# Side-chain replacements in a minibinder against FlgA

The target was the flagella basal body P-ring formation protein FlgA from Burkholderiales.

Target sequence: MQPVKKSVRPWLARLLWLAASAWLGCATAARAAEPWAAEVRQLASHTPGPAGTRVEVAVGSLDPRLKLAPCARITPYVPAAARLWGRTHVGLRCDEGARWNVFVPVTVQVFAKAWAATQALPPGTVLQAGHLQQQEVDLAAQASPVIRRPEAAIGRTLARALRPGQAVREADLKARQWFAAGDIVRVVTVGAGFSISTSGQALSPGVEGRDAKVRVDGGRIVSGRATAAHRVEVAL

Starting binder sequence: GRLTLLKAKIDDDGDQVYRFLYEDDGDDYYYVLILDEDGDFKAFYRYDDDDDADPYGSYDDEFILAEALAIVQ

Modelled complex:
Amino acid sequence: MQPVKKSVRPWLARLLWLAASAWLGCATAARAAEPWAAEVRQLASHTPGPAGTRVEVAVGSLDPRLKLAPCARITPYVPAAARLWGRTHVGLRCDEGARWNVFVPVTVQVFAKAWAATQALPPGTVLQAGHLQQQEVDLAAQASPVIRRPEAAIGRTLARALRPGQAVREADLKARQWFAAGDIVRVVTVGAGFSISTSGQALSPGVEGRDAKVRVDGGRIVSGRATAAHRVEVAL
Amino acid sequence: GRLTLLKAKIDDDGDQVYRFLYEDDGDDYYYVLILDEDGDFKAFYRYDDDDDADPYGSYDDEFILAEALAIVQ
Repeated sequence: MQPVKKSVRPWLARLLWLAASAWLGCATAARAAEPWAAEVRQLASHTPGPAGTRVEVAVGSLDPRLKLAPCARITPYVPAAARLWGRTHVGLRCDEGARWNVFVPVTVQVFAKAWAATQALPPGTVLQAGHLQQQEVDLAAQASPVIRRPEAAIGRTLARALRPGQAVREADLKARQWFAAGDIVRVVTVGAGFSISTSGQALSPGVEGRDAKVRVDGGRIVSGRATAAHRVEVAL
Repeated sequence: GRLTLLKAKIDDDGDQVYRFLYEDDGDDYYYVLILDEDGDFKAFYRYDDDDDADPYGSYDDEFILAEALAIVQ
């Protein structure tokens, strides 16, 4: 059927062409998939962050169903709904040769030193200094902010498990209890341009995010927010 | 213009697919917003009335996208 002598010779030339095409296609595909991607990466790298942060940007792909008219000039921009933080998007506008506007997914990772677990820590663990070490983490990986100072975490109880190297975030911690029922607390009443403080006895625990009841001089009961160890603030 | 959510579904890949009508000065435009299963942005584009992905881009779509995201998030 296929003449071996003719098939071999055209077959060899075809194989050389296929090999060259495959090699060239591999190299060119790796070099420049999308002409705008480098510009998007540069734009998205200008996210605000603490000193010493390292920003990494991954530029996603346009939906393959988009059929865009040929464009002479594509201008990346940060759309009104987007923040360059974590999984987000960037706009691509055609300014010349056509008129269109599309959006590409972008991931902005923001690496910085933060306090992370040294070991696996189960829920209910009371954090101690030996549980924490600084290491580089992606601040934008989750919405909850990382703990910036170890003093803000030491003595607090985990609400969920942490793996080794996982950053401690505020959402991982049980609500603080600033004082117990029966404790003597300072009641601070804050008004416009003044504050008044008195002593009282807590009638309920002082839990962050909840009101606490305090008996003050004269037996009167006030309700306020626990804001620090043995402190209740009453707003006027 | 006015943006109205027409339809919401989870597709076979787990993506959240939202379809909108945008009414602007007597003209009707149809948009689809696609978020992944985690609610992260995947795509936003105009589509034709055959429900086929043959969209047109528009200069003003960033404001329409902002409104669409506010509706579903």

All structures described here, and all gains, losses and neutral effects, were computed rather than measured.

## Asp61 to Arg

Replacing the binder's Asp61 with Arg gave a design predicted to bind far more loosely than the starting one, and it was dropped. Asp61, in the first helix, had rested against the target's Phe103. The variant had no reliable pose, so a poor fit of the longer, positive side chain was only a possible explanation.

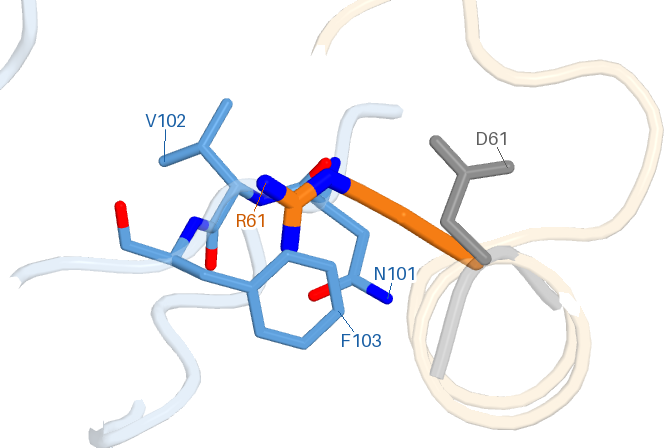
Binder Asp61 (gray) to Arg (orange), with target Asn101, Val102 and Phe103 (blue) and the variant laid onto the earlier pose. These views use one predicted model apiece and draw its polar contacts as dashes; the text counts only contacts that most of the models share.

## Phe44 to Leu

With Leu in place of Phe44 in the fourth strand, the binder's predicted hold loosened greatly, and the replacement was discarded. Leu still touched the target's Phe103, but the binder shifted. New contacts with target Arg65, Trp100 and Asn101 did not compensate, suggesting that the flat phenyl ring seated the binder better than a branched side chain.

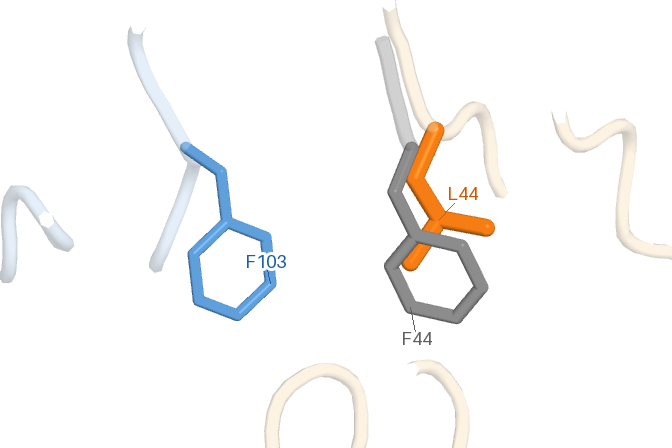
Binder Phe44 to Leu, beside target Phe103.

## Asp40 to Leu

Relative to the starting design, Asp40 to Leu was predicted to disfavor complex formation and was not kept. In the binder's fourth strand, Asp40 had both packed against the target's Arg87 and formed a salt bridge with it. Leu preserved only the packing, so the negative charge probably mattered.

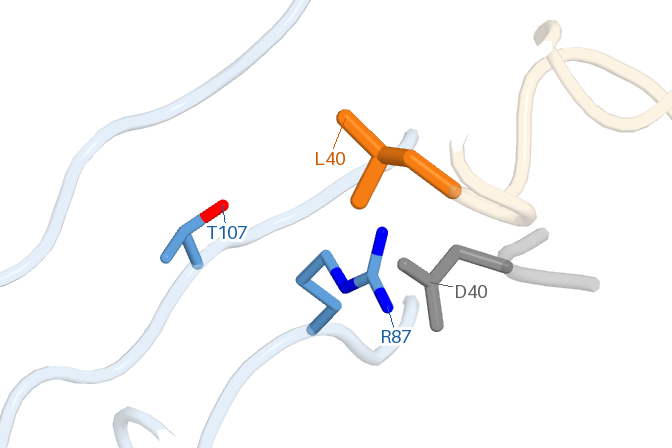
Binder Asp40 to Leu, with target Arg87 and Thr107.

## Phe41 to Ile

Phe41 to Ile, in the same binder strand, gave a much weaker predicted binder and was set aside. Phe41 had lain against the target's His89, Phe103 and Pro105, whereas the variant could not be placed with confidence. Ile is also hydrophobic, but was perhaps too small to span this patch of rings.

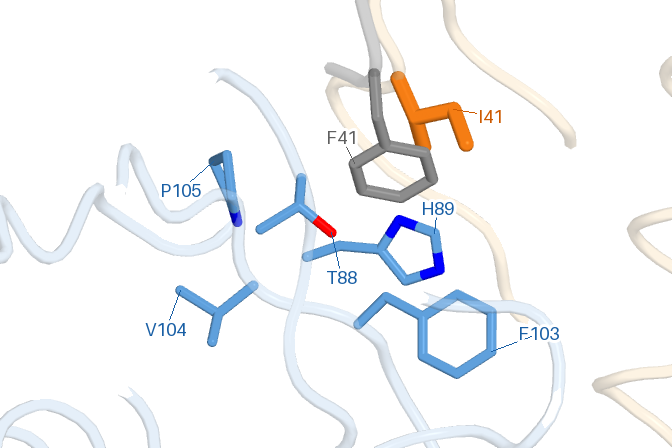
Binder Phe41 to Ile, with target Thr88, His89, Phe103, Val104 and Pro105.

## Phe44 to His

When His replaced the binder's Phe44, the modelled grip slackened sharply, and the starting design again stood. No dependable pose emerged to show what became of the contact with target Phe103. His is aromatic but smaller and more polar, so this result and that for Leu suggested a need for a large, nonpolar ring.

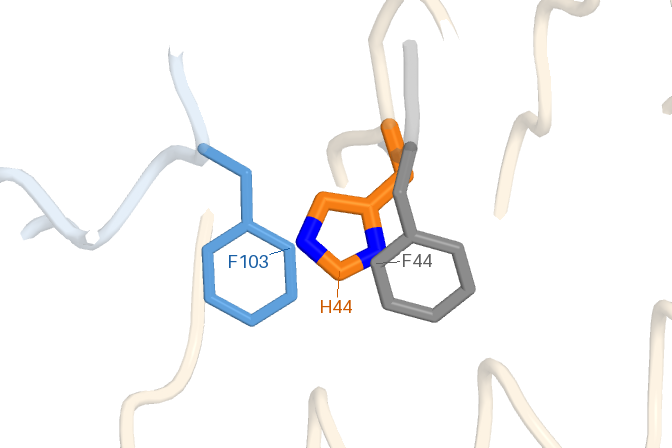
Binder Phe44 to His, beside target Phe103.

## Asp54 to Thr

Asp54 to Thr, in a binder loop, was predicted to favor complex formation, and this became the best design so far. Asp54 had only grazed the target's Lys67, and Thr merely brushed Arg65 and Lys67.

The clearer changes lay nearby. Binder Tyr45 gained a hydrogen bond to the backbone of target Asp63, and binder Pro55 now packed against Asp63 and Arg65. Thr probably acted indirectly, by settling the loop. Subsequent designs carried it.

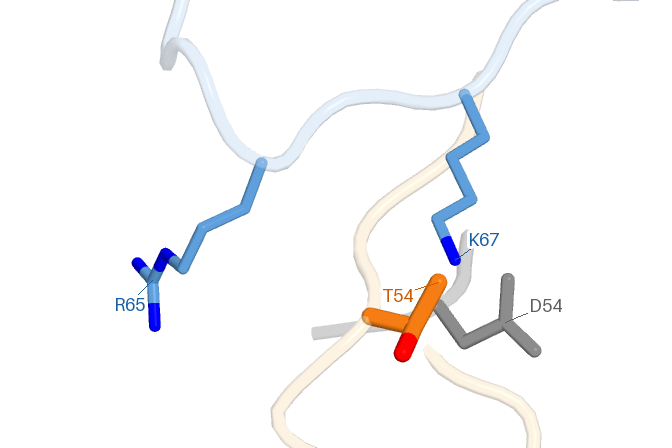
Binder Asp54 to Thr, with target Arg65 and Lys67.

## Leu65 to Asn

Leu65 to Asn was expected to bind far more loosely than the best design so far and went no further. From the binder's first helix, Leu65 had pressed against the target's His89 and Phe103. The variant's placement was uncertain, but a small polar amide would plausibly cover those rings less well than a hydrocarbon side chain.

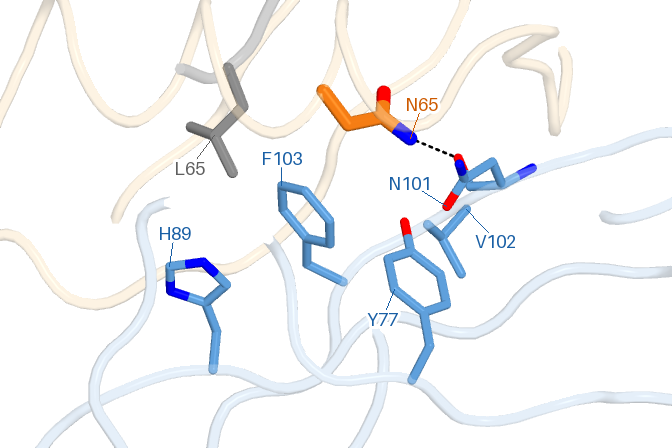
Binder Leu65 to Asn, with target Tyr77, His89, Asn101, Val102 and Phe103.

## Pro55 to Trp

With Trp at binder loop position 55, the predicted hold weakened, so Pro was retained. Pro55 had nestled against the target's Asp63, Arg65 and Leu66, while the bulky Trp lay against Lys67 and Ala69 instead. Binder Tyr45 lost its contacts with Asp63 and hydrogen-bonded to Arg65. Although other contacts appeared, the compact, rigid proline seemed to suit this site better.

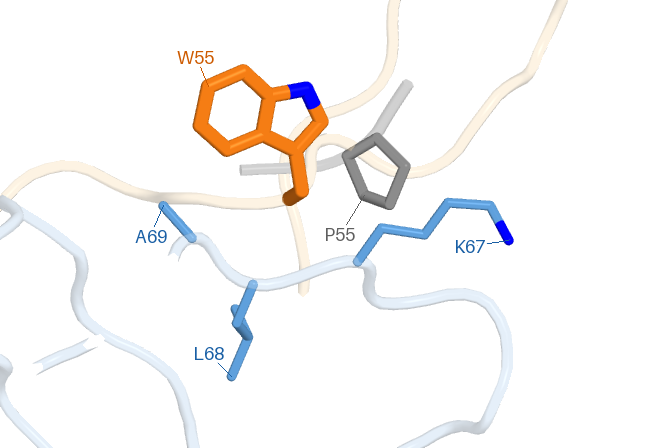
Binder Pro55 to Trp, with target Lys67, Leu68 and Ala69 and the old binder laid onto the new pose.

## Asp36 to Asn

Compared with the best design so far, Asp36 to Asn left predicted complex formation about the same and was not adopted. Asp36, in the binder's third strand, had formed a salt bridge with the target's Arg87, whereas the neutral Asn made no lasting contact. This bridge appeared dispensable, perhaps because binder Asp38 and Asp40 also paired with that arginine.

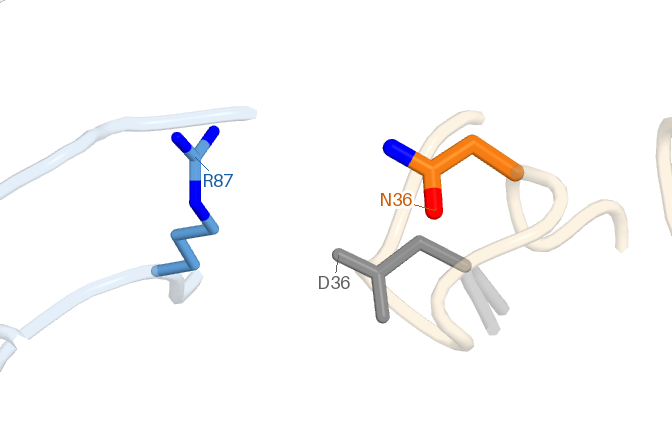
Binder Asp36 to Asn, beside target Arg87.

## Pro55 to Val

Pro55 to Val gave a binder predicted to be looser than the best design so far, and it was dropped. Val kept none of proline's steady contacts with target Asp63, Arg65 and Leu66, and the pose moved. As with Trp, binder Tyr45 traded its hydrogen bond to the Asp63 backbone for one to Arg65. Since both a small and a large replacement did this, proline's constraint on the loop was probably important.

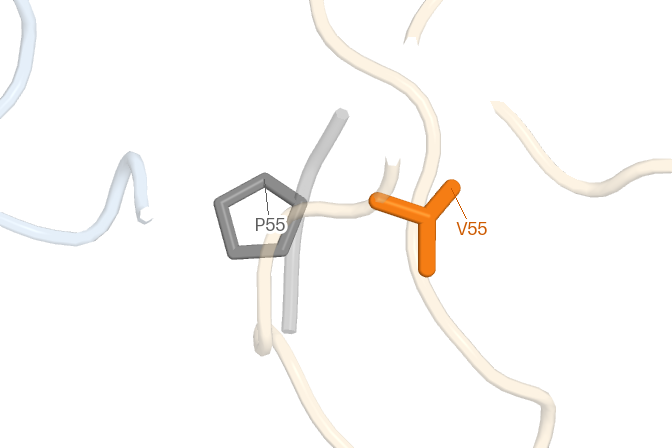
Binder Pro55 to Val, with the old binder laid onto the new pose and no target residue near enough to be drawn.

## Tyr45 to Arg

Once Arg replaced Tyr45 in the fourth strand, the binder's computed hold loosened greatly, and the design was rejected. Tyr45 had packed against the target's Asp63 and Leu66 and hydrogen-bonded to the Asp63 backbone. Arg formed a salt bridge with Asp63 and still touched Leu66, but brought positive charge close to target Arg65. Binder Pro55 also lost contact with Asp63. Repulsion and the loss of tyrosine's fit apparently outweighed the new bridge.

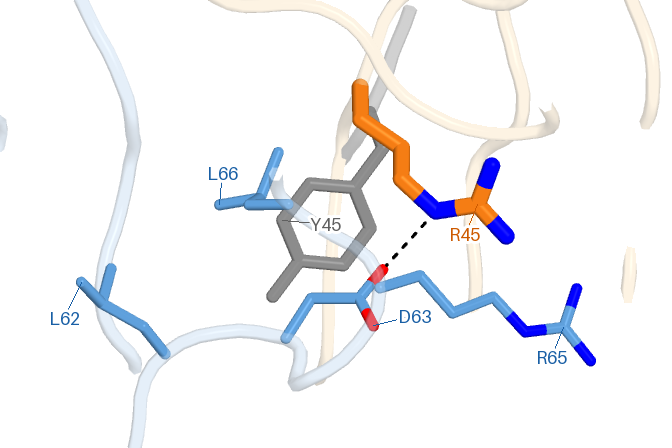
Binder Tyr45 to Arg, with target Leu62, Asp63, Arg65 and Leu66.

## Asp36 to Glu

Against the best design so far, the binder's Asp36 to Glu replacement was predicted to disfavor the complex and was not kept. Both acids formed a salt bridge with target Arg87, so the contacts did not explain the decline. Given that Asn was tolerated, length may have mattered more than charge here.

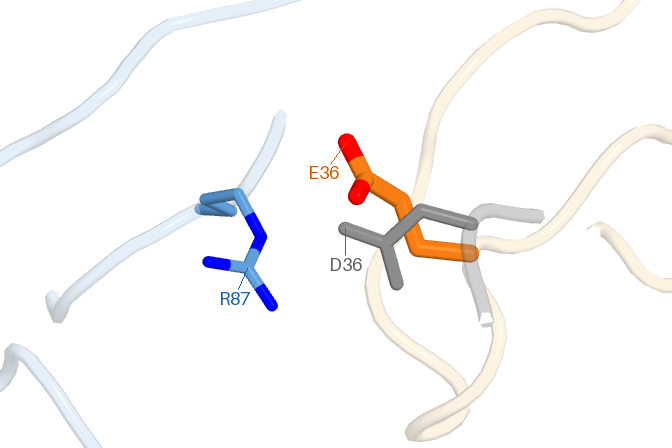
Binder Asp36 to Glu, beside target Arg87.

## Tyr47 to Arg

Tyr47 to Arg, in the binder's fourth strand, gave weaker predicted binding and was discarded. Tyr47 had made no persistent target contact, but Arg placed a like charge near the target's Arg65. Binder Tyr45 and Pro55 both lost their contacts with target Asp63, suggesting that repulsion had disturbed the neighboring interface.

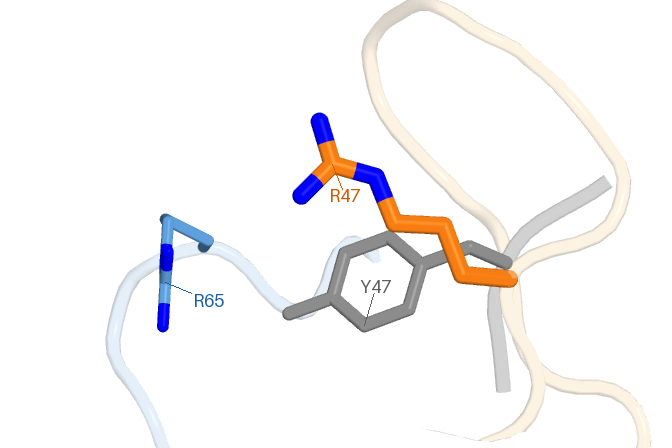
Binder Tyr47 to Arg, beside target Arg65.

## Gly57 to Gln

With Gln instead of Gly57 in a binder loop, the modelled hold weakened, and Gly stayed. Gly57 had lightly touched the target's Leu66, Trp100, Asn101 and Val102; Gln only skimmed Leu66. Lacking a side chain, glycine may have allowed a closer approach or a backbone shape that Gln disfavored.

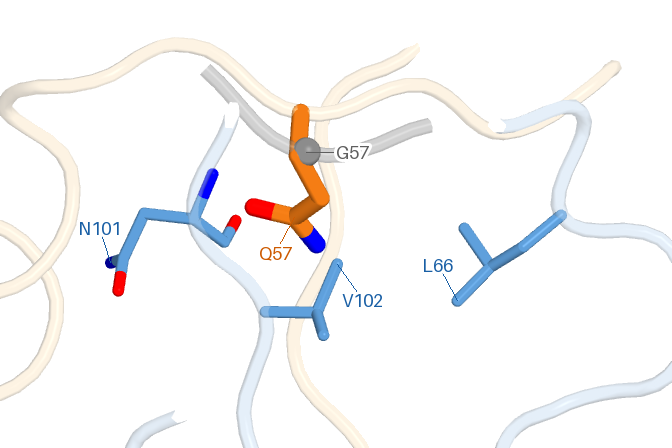
Binder Gly57 to Gln, with target Leu66, Asn101 and Val102.

## Glu62 to Leu

Relative to the best design so far, Glu62 to Leu was predicted to disfavor complex formation strongly and was set aside. From the binder's first helix, Glu62 had packed against the target's Tyr77 and Pro79 and hydrogen-bonded to the backbone of Ala80. The variant yielded no trustworthy pose, but a Leu side chain cannot form that bond, which may explain the loss.

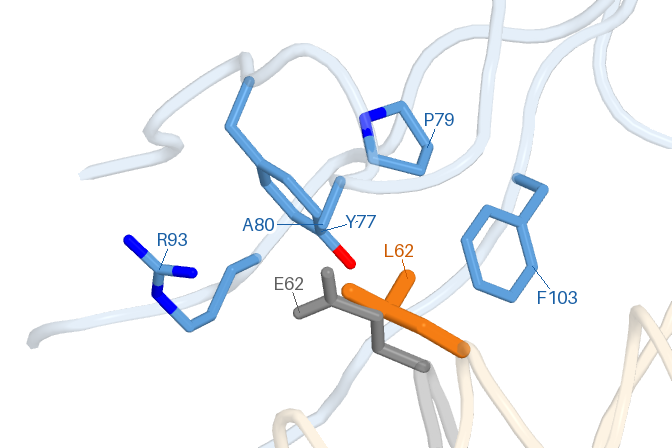
Binder Glu62 to Leu, with target Tyr77, Pro79, Ala80, Arg93 and Phe103.

## Ala53 to Ser

Ala53 to Ser, in a binder loop, was predicted to bind more tightly than the best design so far and was kept. Both residues made only glancing contact with the target's Arg65, while binder Tyr59 gained packing against target Asp95. The added hydroxyl may have adjusted the loop, although the local contacts gave no clear reason for the gain.

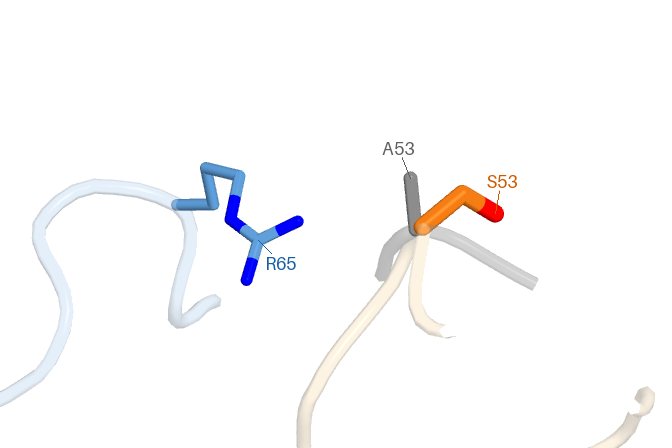
Binder Ala53 to Ser, beside target Arg65.

## The final design and the target's preferences

The best design overall combined Asp54 to Thr with Ala53 to Ser. It had a confidently modelled interface and was predicted to bind far better than the starting design.

Final binder sequence: GRLTLLKAKIDDDGDQVYRFLYEDDGDDYYYVLILDEDGDFKAFYRYDDDDDSTPYGSYDDEFILAEALAIVQ

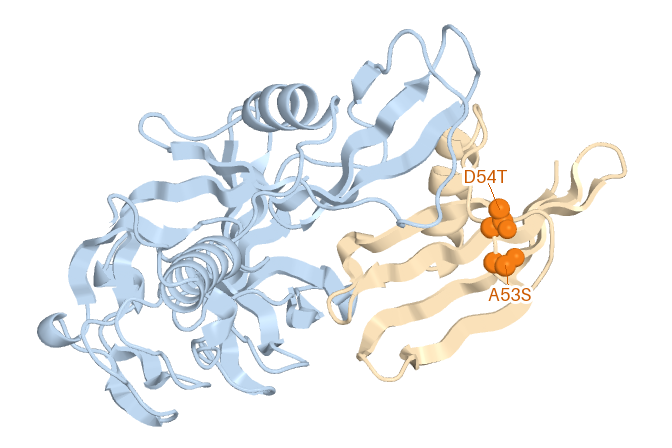
The final complex, with the target pale blue, the binder pale orange and the side chains that differ from the start as orange spheres.

The predictions favored nonpolar cover for the target's Phe103 and its neighbors: phenyl rings at binder positions 41 and 44, and Leu at 65. Around this core they favored acids, with binder Asp40 pairing with target Arg87, Asp61 lying against Phe103, and Glu62 reaching the Ala80 backbone and, in the final design, Arg93. At binder position 36, a short side chain sufficed with or without charge.

Against target Asp63, Arg65 and Leu66, the predictions favored binder Tyr45 and Pro55, supported by small hydroxyl-bearing residues at 53 and 54 and by Gly57. Binder Tyr59 also contacted target Arg93, Asp95, Arg99 and Trp100, but was never varied. The changes to avoid were smaller or more polar side chains over Phe103, Leu in place of the acids at 40 and 62, loss of the loop's Pro or Gly, and added Arg, particularly near the target's Arg65.